A binder for this site on the Smr domain-containing protein faced a mixed chemical problem. Nonpolar side chains lay among acidic and basic ones, across helices, a short stretch of strand and an extended loop. Covering such a surface displaces water, which is favorable for nonpolar groups but costly for any polar group left without a partner. Every structure and binding outcome described here came from computational prediction rather than measurement.

The target sequence was: MTRPDSTGEPPPHRLPVEETIDLHAFAPREVVSVAEEYLEAAARKRYREVRLIHGKGTGAQRAAIRALLARHPLVESYSDAPPEAGGWGSTRVTLKLPRD

The starting design, a 93-residue minibinder, was: NPIRAGLSEATRLVLSGLDDLIEIAKEVKKTTPDKDEAQRLIELGEEAIRRIEEKGEPIRMFNFLFFYIYRKLERLGGAPLLESIARRFEASL

A model of the two together, with the target as the first chain:
């Protein structure tokens, strides 16, 4: 038997935005748009450095992601990840964090 | 759904939220001029559910996809429909 809606409502479930995103989880046609949204969300979380995992493949997704990063206003710098973190299949991004 | 009965409470909640986002996307598709985008969000949500239910992929791989669909629907005019989702899934965007 369900109680009236007062204190019976469960607490909100938190879905954390993390410092790494695996872009392989998304359809190729959405990857740049997802990366754009992720950079904005990561900056709101005050992450100074994040990592975008895009894979090696033909290099097409890496190129599309890096074109986005080169023009994105929240991006301070970016580089390939170190070998233990994916090498050129992953890009490390340093964000410009706004003052409070 | 016997697959969902064997999943953790957190996973079932995320799947339920994705179900709701997909239904909202279908409603938004009826009115938005950007019908192709709404359809793509439906497909993203449906594929996420299949990967969690059928392939057992962990839900944290889909955390941002959930918020991505939410944010896109909000921009397509779905904000009034998203209120119940917002109450169940507190996050800063």
């Amino acid at each position: 038997m369900t109680r009236p809606d007062s204190t019976g409502e469960p607490p909100p479930h938190r879905l954390p935005v993390e410092e790494t995103i695996d872009l392989h989880a998304f359809a190729p046609r959405e990857v740049v748009s997802v990366a754009e949204e992720y950079l904005e969300a990561a900056a709101r979380k005050r992450y100074r450095e994040v990592r975008l995992i895009h894979g090696k493949g033909t290099g097409a997704q890496r190129a599309a992601i890096r074109a986005l990063l080169a023009r994105h206003p929240l991006v301070e710098s970016y580089s390939d990840a170190p070998p233990e973190a994916g090498g050129w299949g992953s890009t490390r991004v340093t964000l410009k964090l706004p003052r409070d | 759904n016997p697959i969902r009965a064997g999943l953790s409470e957190a996973t079932r909640l995320v799947l339920s939220g994705l179900d709701d986002l997909i239904e909202i996307a279908k409603e938004v598709k009826k009115t938005t001029p950007d019908k192709d985008e709404a359809q793509r969000l439906i497909e993203l949500g449906e594929e996420a559910i299949r990967r969690i239910e059928e392939k057992g992929e962990p839900i944290r791989m889909f955390n941002f996809l959930f918020f991505y669909i939410y944010r896109k629907l909000e921009r397509l005019g779905g904000a009034p429909l998203l209120e119940s989702i917002a109450r169940r899934f507190e996050a800063s965007l």

Each trial applied edits to the reference, meaning the best binder up to that point, beginning with the starting design.

In the first trial, R75Y left predicted binding about the same. Arg75, in the binder's fourth helix, had formed salt bridges with target Glu37 and Glu40. Tyrosine instead lay against Glu37 and hydrogen-bonded to it, which may have compensated for the lost charge pairs. The edit was not kept.

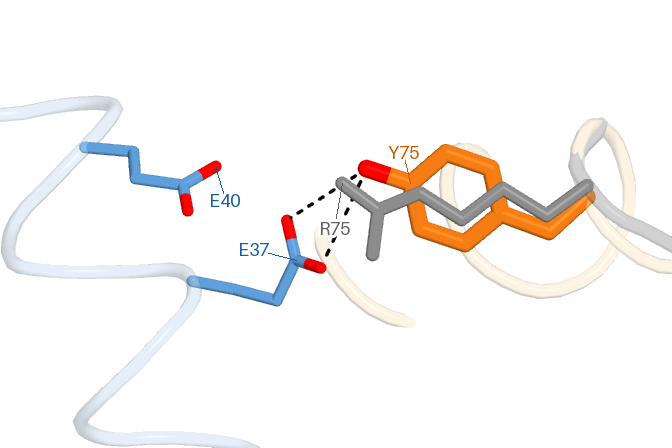
R75Y beside target Glu37 and Glu40, with the old side chain in gray, the new one in orange and target residues in blue. The close-ups each come from a single predicted structure, whose polar contacts are dashed; the text follows the consensus of the predictions, so the two can differ.

Y68F/R75N was predicted to bind worse and was set aside. Binder Tyr68, also in the fourth helix, had rested on target Ser33, Val34 and Glu37 while hydrogen-bonding to Glu30 and Ser33. Phenylalanine still packed there, against target Phe26, Val34 and Glu37, but lacked the hydroxyl for those bonds. The short Asn75 made no lasting contact with the target. Either loss could have been responsible.

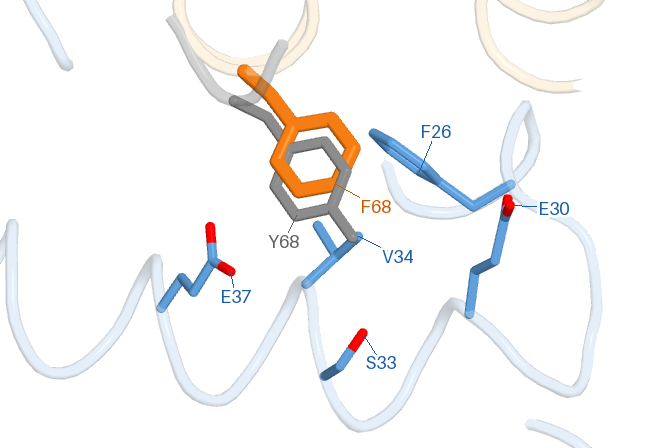
Y68F with target Phe26, Glu30, Ser33, Val34 and Glu37.

The next trial, R51F/L93Q, was predicted to weaken binding greatly. Arg51, in the binder's third helix, had hydrogen-bonded to the backbone of target Ala25, which a phenylalanine side chain cannot do. The binder's terminal Leu93 had only grazed target Arg44. The variant could not be placed reliably on the target, so the cause remained uncertain, and it was dropped.

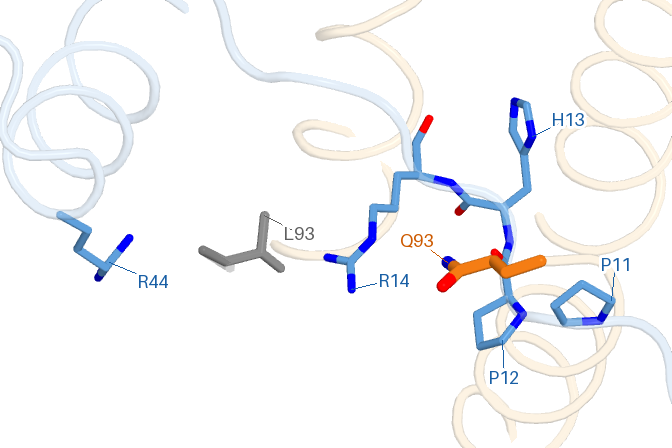
L93Q, with the variant overlaid on the earlier design's pose, near target Pro11, Pro12, His13, Arg14 and Arg44.

With R71E, the design was predicted to bind worse. Arg71, in the binder's fourth helix, sat close to the similarly charged target Arg44, but glutamate met a like charge of its own in target Glu37. Binder Arg75 also lost its salt bridge to Glu37, among other changes. The reversal apparently exchanged one repulsion for a more disruptive one, and arginine stayed.

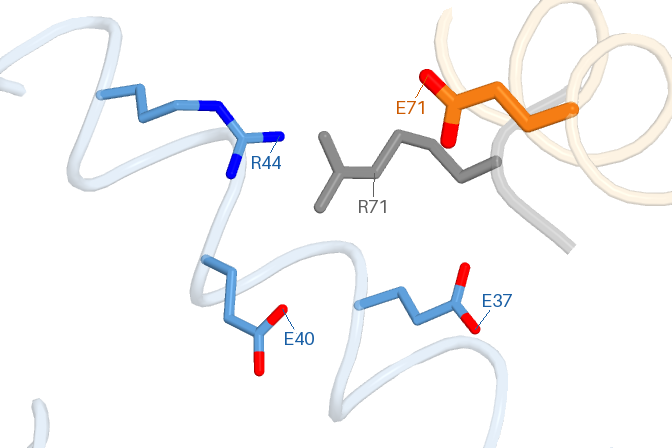
R71E with target Glu37, Glu40 and Arg44.

S92D was predicted to strengthen binding. In the binder's C-terminal loop, Ser92 had scarcely reached target Val17 and Lys45. Aspartate settled against both and against target Pro16, accepted a hydrogen bond from the Val17 backbone and formed a salt bridge with Lys45. Its short carboxylate probably anchored the tail well enough to outweigh salt bridges lost elsewhere. This variant became the reference.

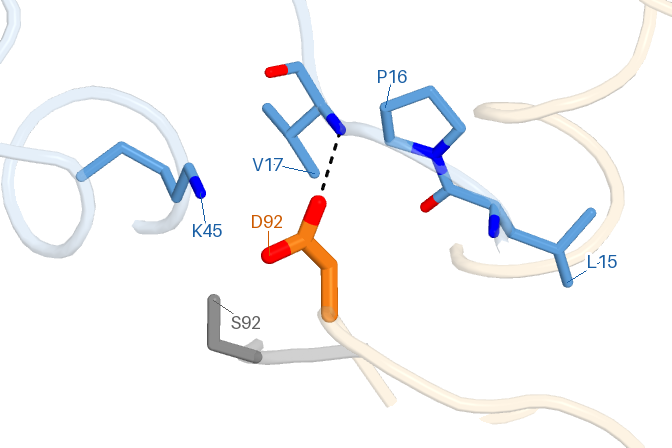
S92D with target Leu15, Pro16, Val17 and Lys45.

F67Y made little difference to predicted binding and was not adopted. Phe67, in the binder's fourth helix, had touched target Ala41. Tyrosine preserved that contact, reached target Val17 and hydrogen-bonded to target Arg44. The new bond may merely have repaid the cost of taking those polar groups out of water.

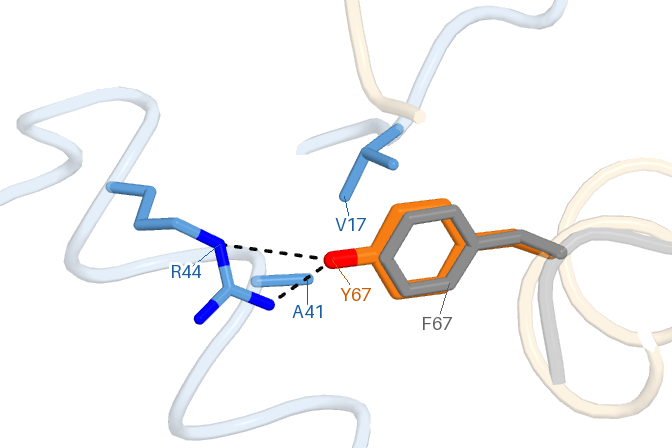
F67Y with target Val17, Ala41 and Arg44.

The pair L44M/L65A was predicted to bind better. Leu44, in the binder's third helix, had only brushed target Phe26 and Ala27, whereas the longer, flexible methionine packed against Phe26 and Glu30. In the fourth helix, binder Ala65 maintained leucine's contact with Phe26 using less bulk. The two may have fitted around that ring more comfortably, although neither was tested alone. Both joined S92D in the reference.

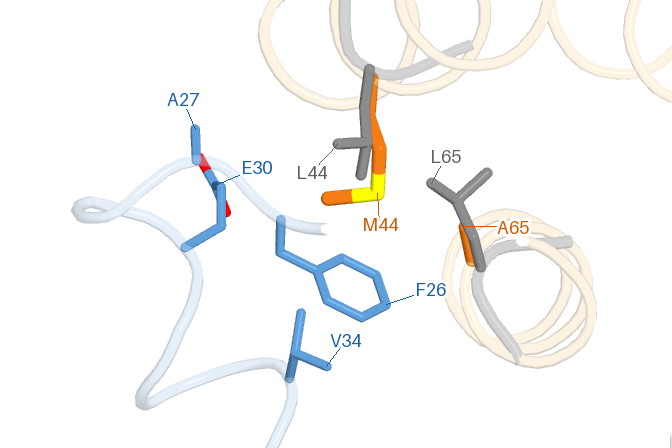
L44M/L65A with target Phe26, Ala27, Glu30 and Val34.

R51S/Y68V was predicted to bind far worse, and the reference stood. Binder Ser51 lost arginine's hydrogen bond to the backbone of target Ala25. Binder Val68 still touched target Val34 and Glu37, but gave up both packing and hydrogen bonding with Ser33. Both replacements were probably too short for their old partners, though their effects could not be separated.

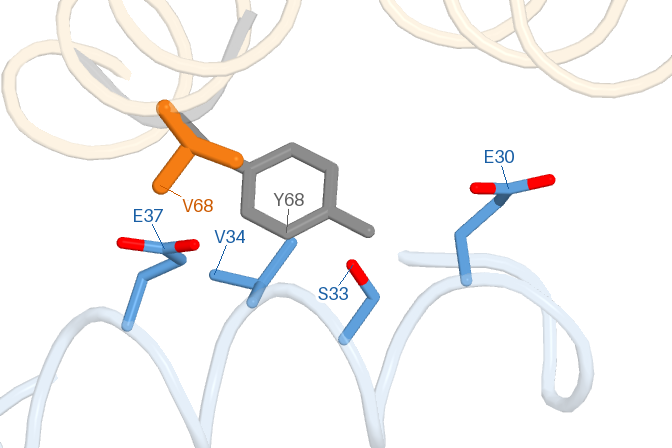
Y68V with target Glu30, Ser33, Val34 and Glu37.

Predicted binding hardly moved with L13F. Leucine and phenylalanine at this position in the binder's second helix each lay against target His13. The aromatic ring seemed to offer little beyond what leucine already supplied, and leucine remained.

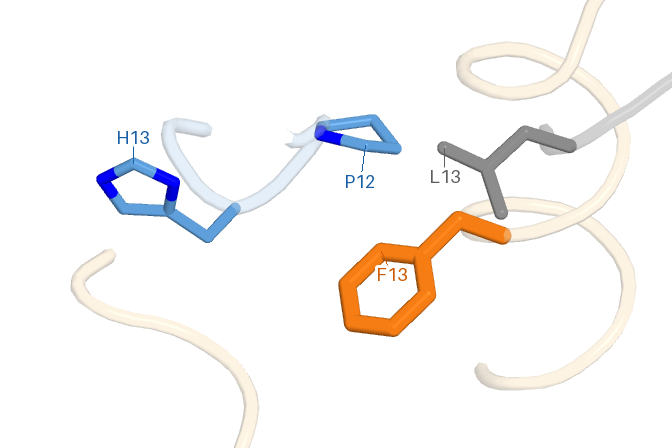
L13F with target Pro12 and His13.

A65V/D92L was predicted to weaken binding sharply. Binder Val65 touched target Phe26, as alanine had. Binder Leu92, however, held no stable contact, forfeiting the hydrogen bond to target Val17 and the salt bridge to target Lys45. Losing that polar anchor was a plausible cause, given the S92D result, but extra bulk at position 65 might also have contributed. Neither edit was retained.

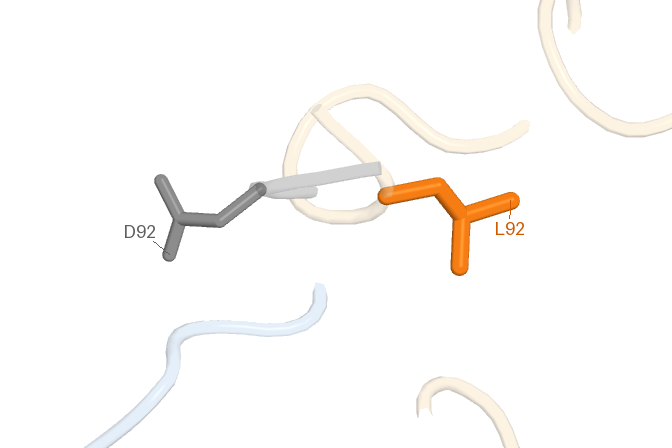
D92L, with the old binder overlaid on the new pose.

The A91L variant was predicted to bind better and became the reference. Alanine in the binder's terminal loop already touched target Leu15, and leucine presumably buried more of that nonpolar neighbor. Contacts also appeared between binder Asp92 and target Pro16, and between binder Phe62 and target Ala25, so the benefit may have extended beyond the edited residue.

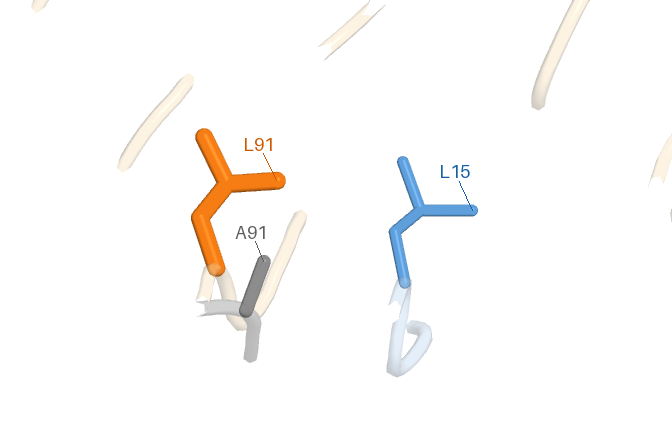
A91L with target Leu15.

F64E was predicted to bind much worse and was discarded. From the binder's fourth helix, Phe64 had nestled among target Val17, Ile21, Phe26, Val34, Glu37 and Tyr38. Glutamate held on to only Ile21 and Tyr38. It probably paid twice, by giving up the ring's broad packing and by placing a charge in a largely nonpolar pocket.

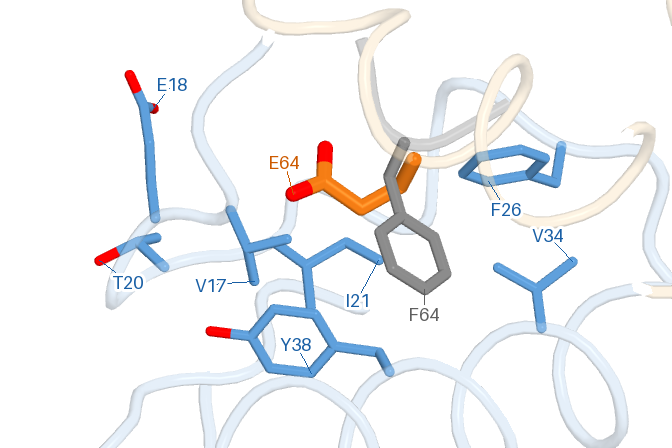
F64E with target residues including Val17, Ile21, Phe26, Val34 and Tyr38.

R88V was predicted to bind about as well as the reference, which stayed unchanged. This position in the binder's fifth helix made a backbone-to-backbone hydrogen bond with target His13 both before and after the edit. Because the bond used no side-chain atoms, it could plausibly survive even so different a residue.

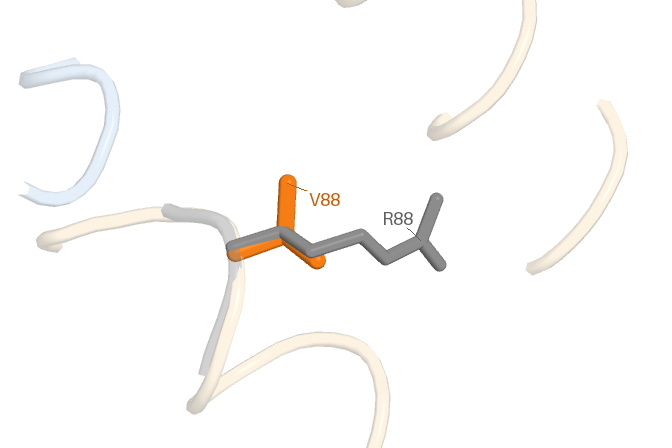
The binder edit R88V in close-up.

E90H had no appreciable effect on predicted binding and was not carried forward. In the binder's terminal loop, histidine lost glutamate's packing and salt bridge with target Arg14, yet preserved the main-chain hydrogen bonds to target His13 and Leu15. This suggested that the charge pair was dispensable while the backbones stayed paired.

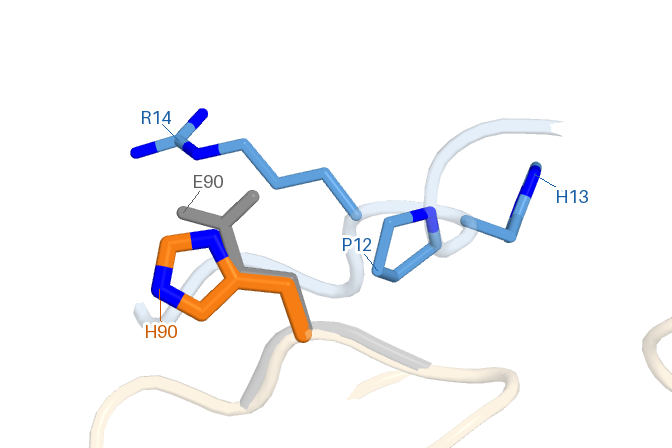
E90H with target Pro12, His13 and Arg14.

After V14A/R40E, predicted binding was essentially unchanged, and the reference was kept. Val14, in the binder's second helix, had only skimmed target His13 and Leu15, and alanine made no persistent contact. In the third helix, binder Arg40 had lain against target Arg29 and formed a salt bridge with target Glu30, whereas glutamate hardly reached either. These contacts may have been peripheral, or were offset by new ones between binder Glu9 and target Met1.

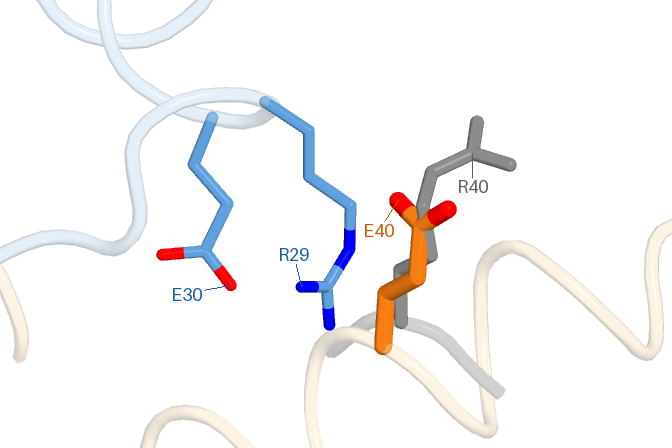
R40E with target Arg29 and Glu30.

R71Y was predicted to weaken binding and was not kept. Tyrosine removed the like-charge pairing with target Arg44 but found no steady partner. Meanwhile, binder Arg51 lost its hydrogen bond to target Ala25, and binder Asp92 its packing against target Val17. The contacts at position 71 itself did not explain why arginine fared better.

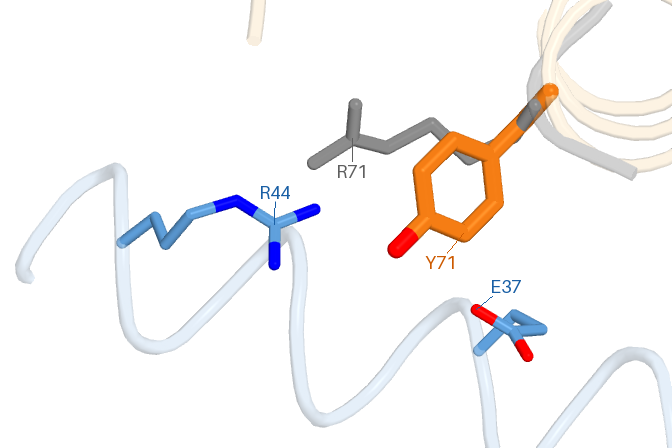
R71Y with target Glu37 and Arg44.

With Y68R, the design was predicted to bind far worse. Like tyrosine, arginine hydrogen-bonded to target Ser33 and touched Val34 and Glu37, and it added salt bridges to target Glu30 and Glu37. Elsewhere, however, binder Glu43, Met44 and Arg51 lost contacts with target Arg29, Glu30 and Ala25, respectively. A flexible, charged side chain may have seated the binder less well than the rigid ring, while costing more to remove from water. Tyrosine stayed.

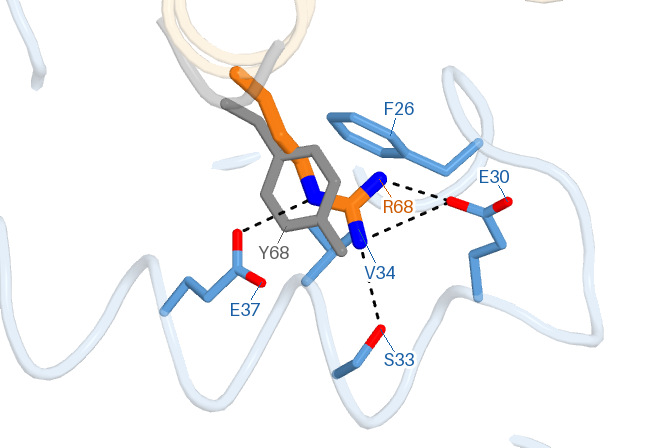
Y68R with target Phe26, Glu30, Ser33, Val34 and Glu37.

The best design overall carried L44M/L65A/A91L/S92D. It was predicted to bind far better than the start, with a confidently modelled interface.

Its sequence was: NPIRAGLSEATRLVLSGLDDLIEIAKEVKKTTPDKDEAQRLIEMGEEAIRRIEEKGEPIRMFNFAFFYIYRKLERLGGAPLLESIARRFELDL

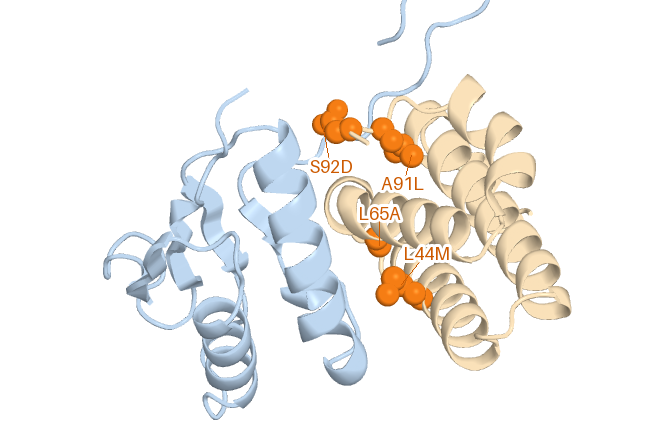
The whole final complex, with the target in pale blue, the binder in pale orange and side chains that differ from the start as orange spheres.

Taken together, the predictions favored a binder that gripped the target with both its fourth helix and its tail. On the helix, they favored aromatic Phe64 in the target's nonpolar pocket and Tyr68 against target Ser33, Val34 and Glu37. Binder Met44 and the small Ala65 suited target Phe26 as a pair. Binder Arg71 was preferred for unclear reasons, and Arg51 probably helped by reaching the target backbone, though it was never changed alone. In the tail, the predictions favored nonpolar Leu91 against target Leu15 and acidic Asp92 between the target's Val17 backbone and Lys45. Binder positions 88 and 90, which bonded through the main chain, tolerated the replacements tried, as did 13, 67, 75 and the pair 14 and 40. The predictions argued against putting a charge in place of the ring at binder position 64 or 68, and against removing Arg71 merely because a like charge lay nearby. Less certainly, since the evidence came from paired edits, they also disfavored short side chains at 51 and 68 and a nonpolar one at 92.